# Swapping side chains on a minibinder for CutA

The starting design is a 71-residue minibinder that sets two strands and a helix against CutA, a bacterial divalent-cation tolerance protein. These structures and outcomes all come from computational prediction, and none has been tested experimentally.

Target: MDPLIVFCNFPDAASASTAAEAVVAAQLAACVNILPESSSVYRWEGKVVREREVPVLIKTTSDRYTALEARLRELNPAQVPEIIAVPVWSGLPAYLQWLAGSTRPVEKP

Starting design: GELSLEEQFEALLRELLRRRVARRGGERRSAADVYAMEYRGRTYYSPDSPEGRRLFELYRALYAQRRAARR

Modelled complex:
Amino acid sequence: MDPLIVFCNFPDAASASTAAEAVVAAQLAACVNILPESSSVYRWEGKVVREREVPVLIKTTSDRYTALEARLRELNPAQVPEIIAVPVWSGLPAYLQWLAGSTRPVEKP
Amino acid sequence: GELSLEEQFEALLRELLRRRVARRGGERRSAADVYAMEYRGRTYYSPDSPEGRRLFELYRALYAQRRAARR
Repeated sequence: MDPLIVFCNFPDAASASTAAEAVVAAQLAACVNILPESSSVYRWEGKVVREREVPVLIKTTSDRYTALEARLRELNPAQVPEIIAVPVWSGLPAYLQWLAGSTRPVEKP
Repeated sequence: GELSLEEQFEALLRELLRRRVARRGGERRSAADVYAMEYRGRTYYSPDSPEGRRLFELYRALYAQRRAARR
């Protein structure tokens, strides 16, 4: 299992907070950083639009990603939320051990 | 005819608040209150249960409708 950082945006701080708590409590993630509200700029139906969103950085492991993604889709008000992952190239060994230990399920679904 | 999405959401929200299934922002929240909704400047929560999910499904549909209307 490999450590990942998963990026996800929520429409508001409340949804980011409840989702962060839920995924950490379920051991789908070790830690969630909830960032300050930001502006997202993108093209939609031929127009450049701007949305205010709350980004989160989710630390998890590759073996938990599919379950985490599914849960984030359930918790996010948006039907197609931004959920993308990058591998952790390197990290403090003690932190990476803690991350891996914090994402262990007792049993599988 | 049929109630609009907004009317359906408001009716269910009112009922679930009355039954203390949904919660207002500022009230004591439990670990089961996993769905957060922003509506008319206020925050509401609903639980990870069939009724809580139904409310959130209506909210998601309303959210999608409102995003489309802004464009």

The binder's first strand runs along the target's A14, S15, T18, A22 and L75. Its second helix covers the target loop around P77, then extends charged side chains toward the target's Y42, W44 and E51. Each variant is made from, and compared with, the parent sequence, meaning the best design so far. Swaps always refer to binder residues.

## E38D and R70Y

E38, in the first strand, lies against the target's D12, acid beside acid. R70, late in the second helix, forms a salt bridge with the target's E51. Predicted binding is far weaker with these swaps, and the model cannot place the variant reliably. Aspartate keeps the unfavorable charge while tyrosine gives up a favorable one, so either could be responsible.

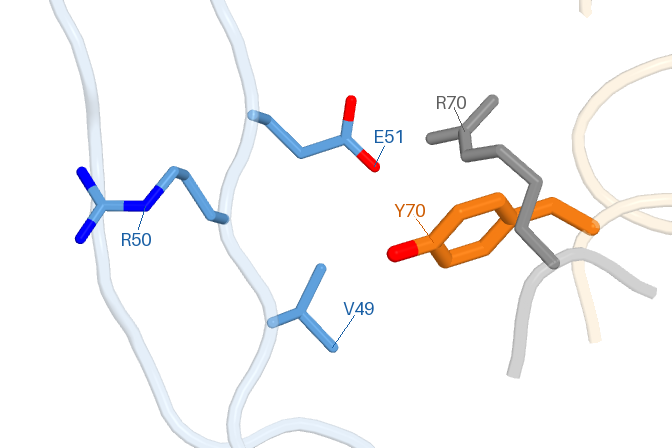
R70Y near the target's V49, R50 and E51, with the old side chain in gray, the new one in orange and target residues in blue. These views use one predicted model apiece and draw its polar contacts as dashes; the description keeps to bonds found in a majority of the models.

## R67L

R67, in the second helix, hydrogen-bonds to the target's Y42 and pairs with its E51. The variant is predicted to bind more tightly and becomes the parent sequence. Leucine simply rests against E51. It suits a helix, but the contacts alone do not explain the gain.

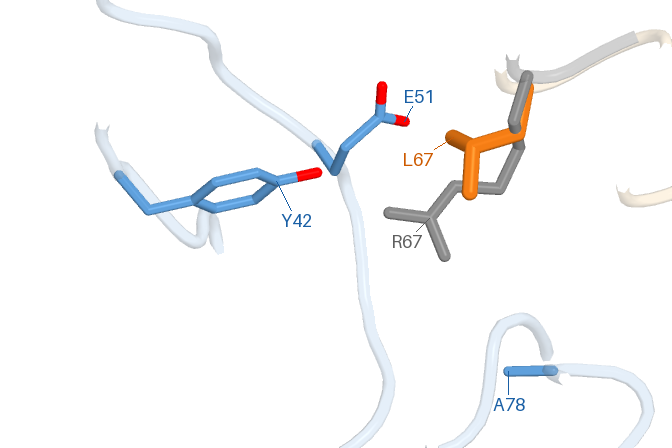
R67L with the target's Y42, E51 and A78.

## R60N

In the parent sequence, R60 reaches from the second helix to hydrogen-bond with the backbone of the target's N76 and lean on P77 and Q79. With asparagine, the design is predicted to bind much more weakly, and its position becomes uncertain. The shorter side chain probably cannot both cover the proline and reach the backbone.

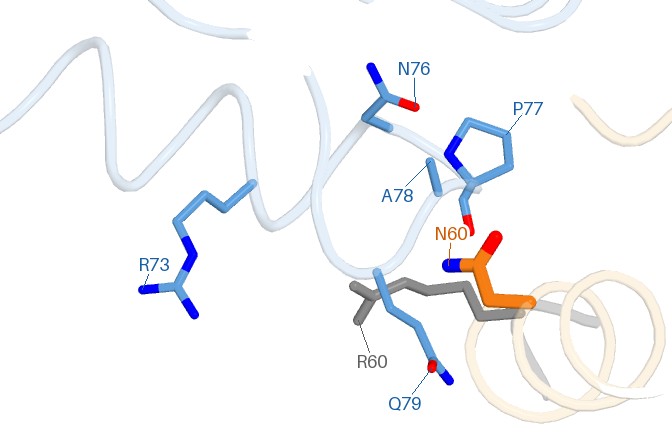
R60N overlaid on the earlier design's pose, beside the target's R73 and N76 through Q79.

## L67N

L67 lies against the target's E51. This variant is predicted to bind more weakly, so leucine stays. Asparagine makes no lasting contact, and other contacts fade, including the hydrogen bond from the binder's R71 to the target's Y42. A short polar residue may offer too little reach and too little support for the helix.

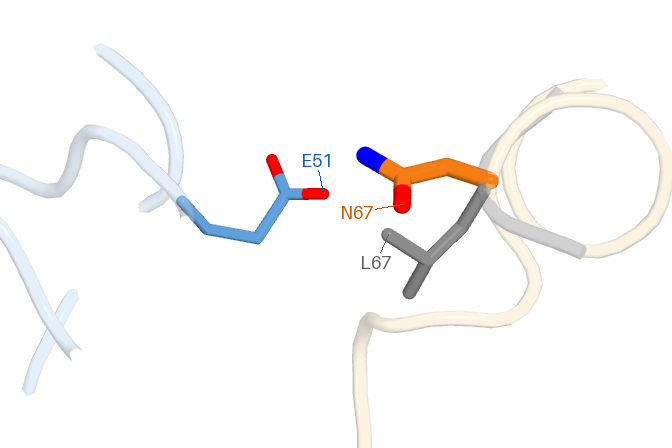
L67N next to the target's E51.

## F56Q, R60V and A61V

All three sit in the second helix. F56 covers the target's L75, N76 and P77, R60 holds that same loop, and A61 grazes Q79. Predicted binding falls sharply, leaving no trustworthy pose. Losing both an aromatic ring and arginine's backbone hydrogen bond is a plausible cause, though the individual effects cannot be separated.

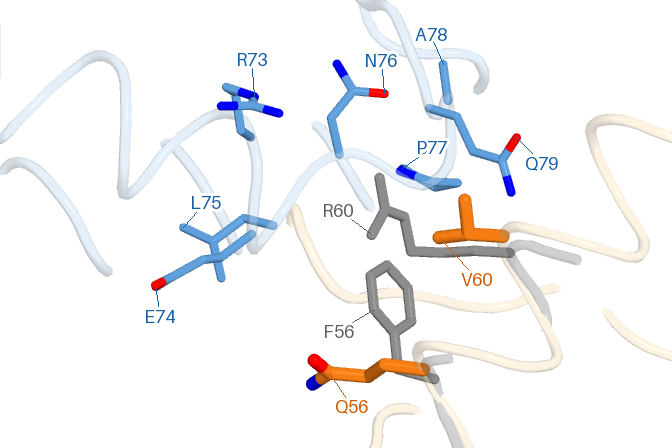
R60V and F56Q superimposed on the earlier design's pose, with target residues R73 through Q79.

## G25A, G26A and L67R

The two glycines sit in a loop without any lasting hold on the target, while L67 touches the target's E51. The combination is predicted to bind far more weakly, with no dependable placement. Since the starting design docks with R67, suspicion falls on the alanines, which may resist backbone angles that glycine allows.

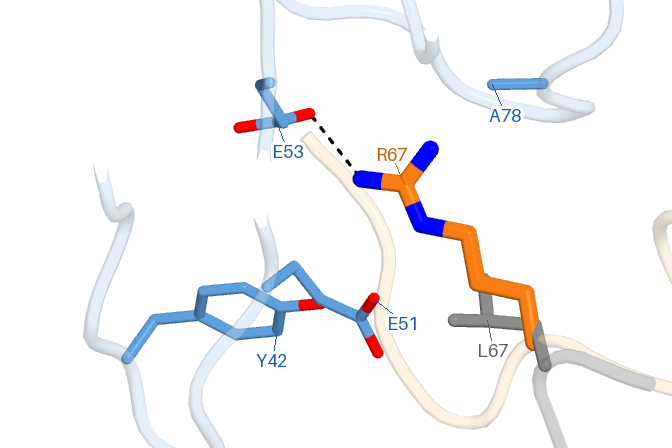
L67R among the target's Y42, E51, E53 and A78.

## R71W

The binder's final residue, R71, hydrogen-bonds to the target's Y42 and lies against Y42, W44 and V49. Tryptophan is predicted to weaken binding greatly. It touches the target's K47 instead, and the binder's L67 and R60 lose contact with E51 and Q79, respectively. This aromatic patch seems to suit a flexible, hydrogen-bonding cation better than another ring.

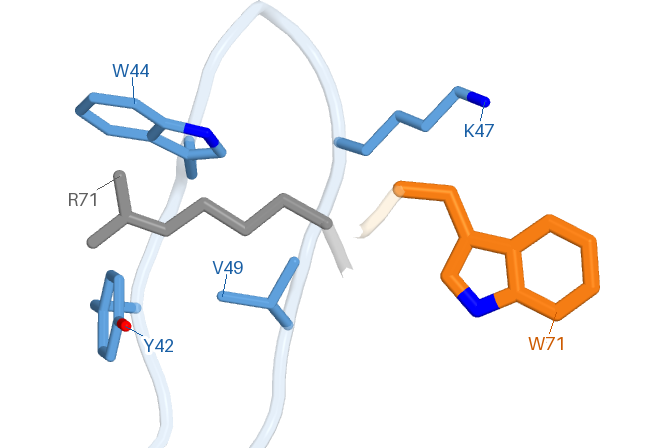
R71W with the target's Y42, W44, K47 and V49.

## A36V, F56I and Y63G

A36, in the first strand, fits against the target's A14 and S15. In the second helix, F56 covers the target's L75 through P77, and Y63 meets P11 and A78. The variant is predicted to bind much more weakly and cannot be docked with confidence. Valine may crowd a close fit, two rings disappear, and glycine tends to destabilize helices.

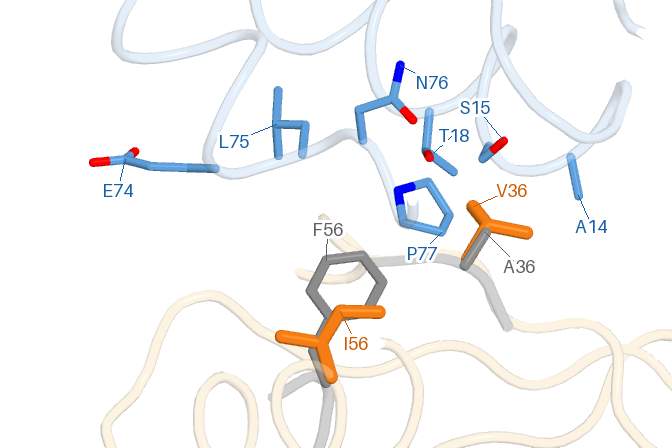
A36V and F56I laid over the earlier design's pose, with the target's A14, S15, T18 and E74 through P77.

## E38R and A64N

E38 still sits beside the target's acidic D12, and A64, in the second helix, only brushes the target's Q79. Together the swaps are predicted to tighten binding, and both enter the parent sequence.

R38 rests on D12 without a salt bridge, but the like-charge pairing is gone. N64 hydrogen-bonds to the backbone of the target's P77 and Q79 and lies against A78 and Q79. The binder's V34 also gains contact with the target's A22, while R60 lets go of Q79. Charge relief and new hydrogen bonds could each contribute.

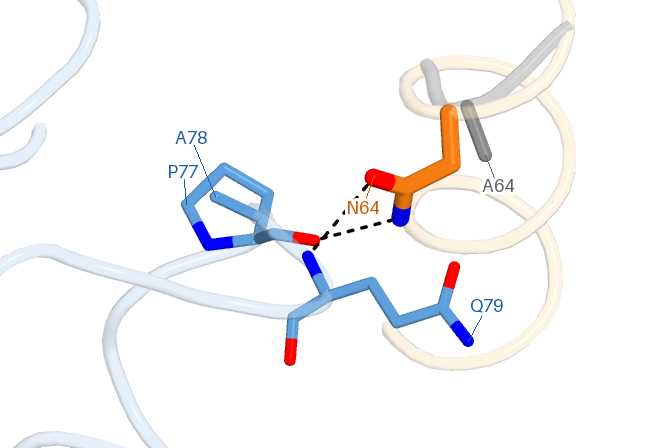
A64N beside the target's P77, A78 and Q79.

## D33I

D33, in the loop before the first strand, has only glancing contact with the target's T18. The isoleucine variant is predicted to bind far more weakly and is set aside. I33 finds no stable contact, which hardly explains so large a drop. Its branching near the backbone might disturb the loop.

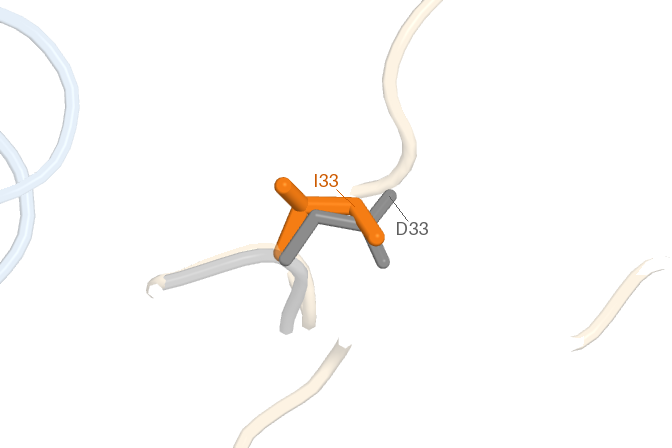
D33I, with no target residue near enough to draw.

## D33F, Y35F and L67R

D33 skims the target's T18, Y35 in the first strand rests on L75, and L67 now only grazes E51. This variant is predicted to bind more tightly, so all three swaps carry forward.

F33 and F35 keep much the same contacts as their predecessors, while R67 forms salt bridges with the target's E51 and E53. The binder's R29 loses its salt bridge to the target's E21, and its R71 stops stacking against Y42. Pairing with the acids is an appealing explanation, but leucine came out ahead of arginine earlier, so any benefit probably depends on the surrounding sequence.

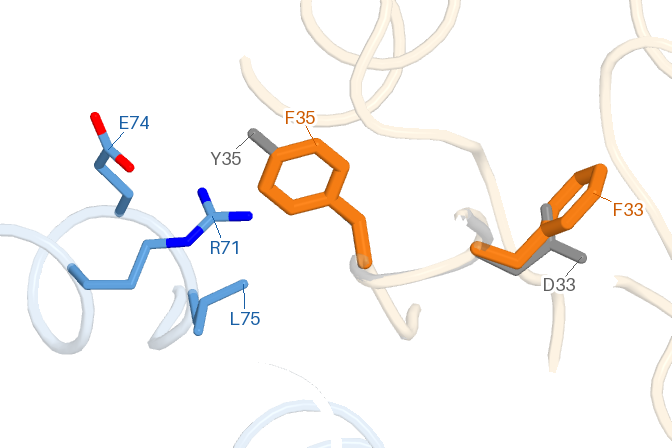
Y35F and D33F, shown with the target's R71, E74 and L75.

## A31P, F35Y and N64Q

A31 is a loop residue with no regular target contact, F35 rests on the target's L75, and N64 bonds to the backbone of P77 and Q79. Binding is predicted to be much weaker. P31 stays clear of the target, Y35 still meets L75, and R67 gains a hydrogen bond to the target's Y42. Q64 keeps the bond to P77 but loses the one to Q79, along with its contact with A78. Glutamine may be too long here, although proline could also strain the binder's loop.

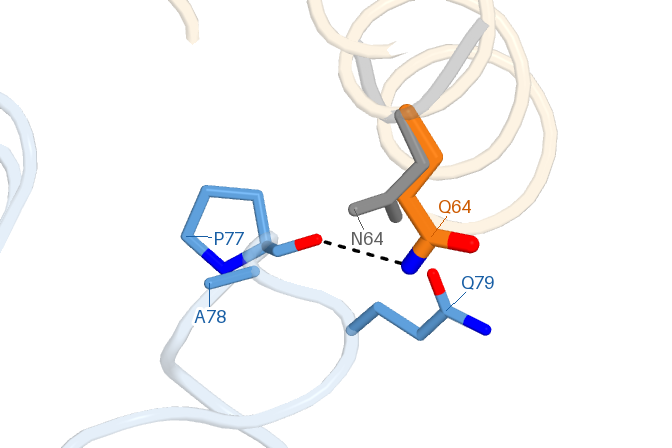
N64Q against the target's P77, A78 and Q79.

## V34R and F56T

V34, in the first strand, makes a backbone hydrogen bond to the target's T18 and nestles against A22 and L75. F56 covers L75 and P77. The pair is predicted to bind far more weakly, and no convincing pose emerges. Both swaps put polar groups on a hydrophobic patch, a likely mismatch.

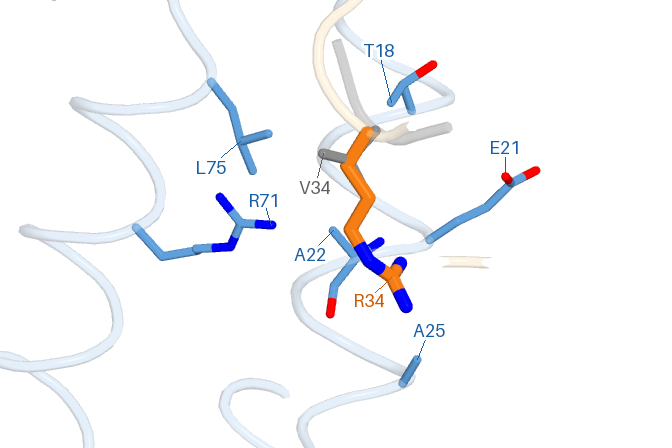
V34R surrounded by the target's T18, E21, A22, A25, R71 and L75.

## Y45R and D48N

Y45, in the second strand, lies over the target's A14 and T18. D48, in the following loop, forms a salt bridge with the target's R71. Predicted affinity drops steeply, and the binding arrangement is unresolved. The variant gives up both a flat packing surface and a charge pair, and either may matter.

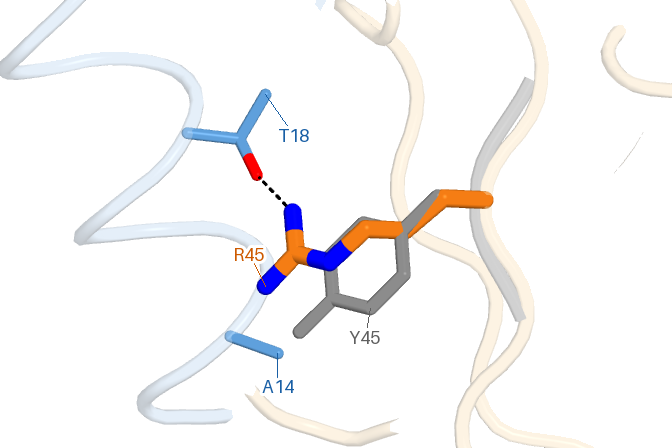
Y45R by the target's A14 and T18.

## R53Q and Y59V

Both are in the second helix, where R53 has no persistent target contact and Y59 presses on the target's P77. The result is much weaker predicted binding, without a reliable pose. Aromatic rings pack well against proline, making Y59V the likelier cause, though it is not tested alone.

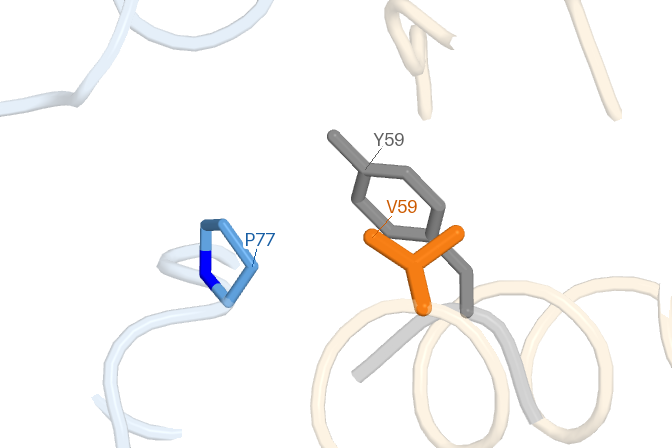
Y59V placed onto the earlier design's pose, next to the target's P77.

## R53K

The binder's R53, with no regular partner on the target, now becomes lysine. Predicted binding is essentially unchanged, and the parent sequence keeps arginine. Lysine finds no partner either, consistent with a mild swap outside the contact surface.

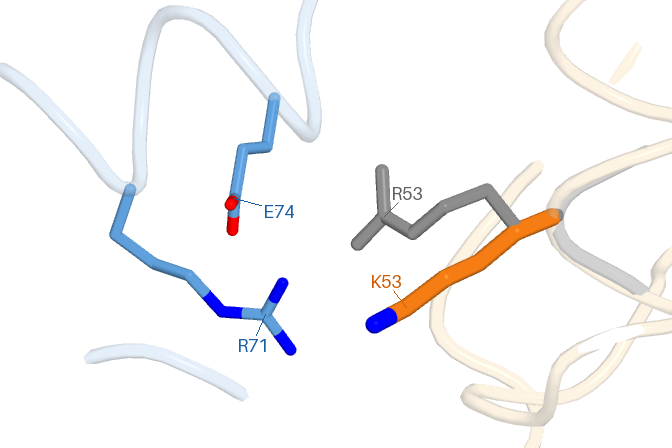
R53K with the target's R71 and E74.

## D48H and Y59F

D48 pairs with the target's R71, and Y59 rests on its P77. This design is predicted to bind far more weakly. F59 still meets P77, while H48 trades the salt bridge for a hydrogen bond to the target's E74. The binder's V34 slips off the target's A22, and the binder's R71 loses its bond to Y42. The missing acid is the more obvious suspect, but tyrosine's hydroxyl may count too.

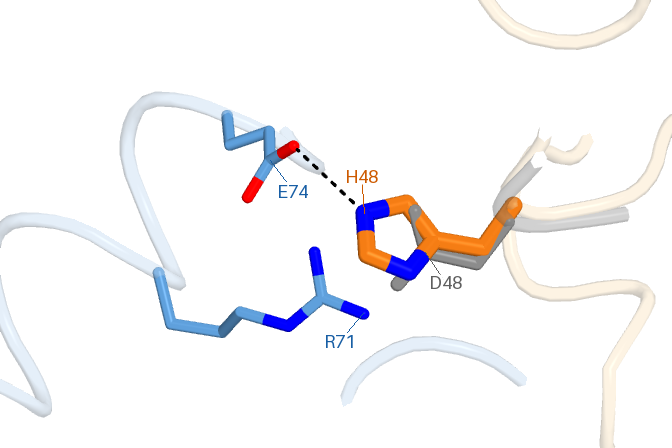
D48H near the target's R71 and E74.

## Y45G, R60I and R67T

Y45 covers the target's A14 and T18. R60 now hydrogen-bonds to the backbone of the target's R73, E74 and N76 while lying on P77, and R67 pairs with E51 and E53. The variant is predicted to bind much more weakly, and the model settles on no clear placement. Three separate footholds go at once, so no single swap can be blamed.

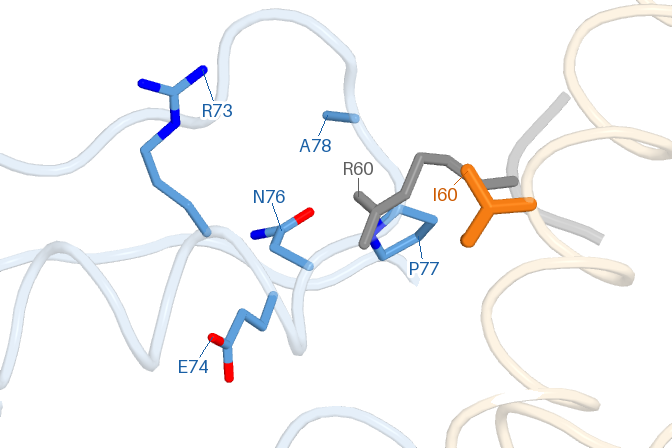
R60I with the target's R73, E74, N76, P77 and A78.

## The resulting design

The best design is the parent sequence established by D33F, Y35F and L67R. It differs from the start by D33F, Y35F, E38R and A64N, with position 67 back at arginine. It is predicted to bind far more tightly than the starting design, and its interface is modelled with confidence.

Final sequence: GELSLEEQFEALLRELLRRRVARRGGERRSAAFVFAMRYRGRTYYSPDSPEGRRLFELYRALYNQRRAARR

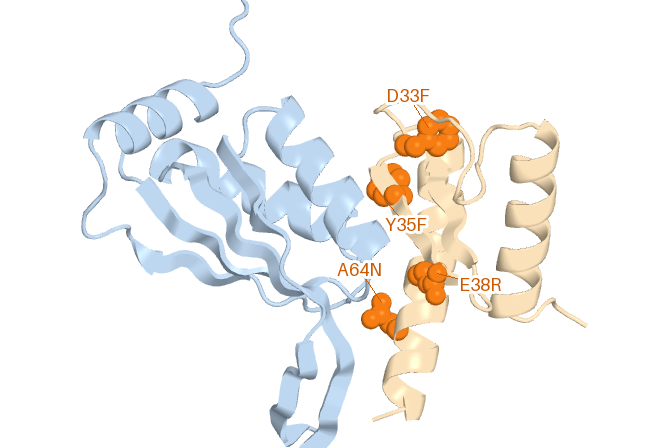
The whole final complex, with the target pale blue, the binder pale orange and side chains that differ from the start as orange spheres.

## What CutA wants from a binder

The predictions favor hydrophobic cover for the target's L75 and P77, supplied by the binder's V34, F35, F56 and Y59, with Y63 extending to P11 and A78. Against the target's A14, S15 and T18, they favor a small residue at binder position 36 and an aromatic at 45. Most of these preferences are inferred from contacts and combined swaps.

The target's backbone from R73 to Q79 calls for hydrogen-bonding side chains of suitable length: arginine at binder position 60 and asparagine at 64. Around the edges, the models favor an acid at 48 facing the target's R71, and arginines at 70 and 71 for the target's E51 and its Y42 and W44 patch. Position 67 accommodates leucine or arginine, depending on context, and position 38 appears better off without an acid beside the target's D12.

The predictions argue against shortening R60, placing tryptophan at 71 or asparagine at 67, and stripping rings from the hydrophobic patch. They also urge care in the binder's loops, where isoleucine at 33 is costly despite having almost no contact to lose.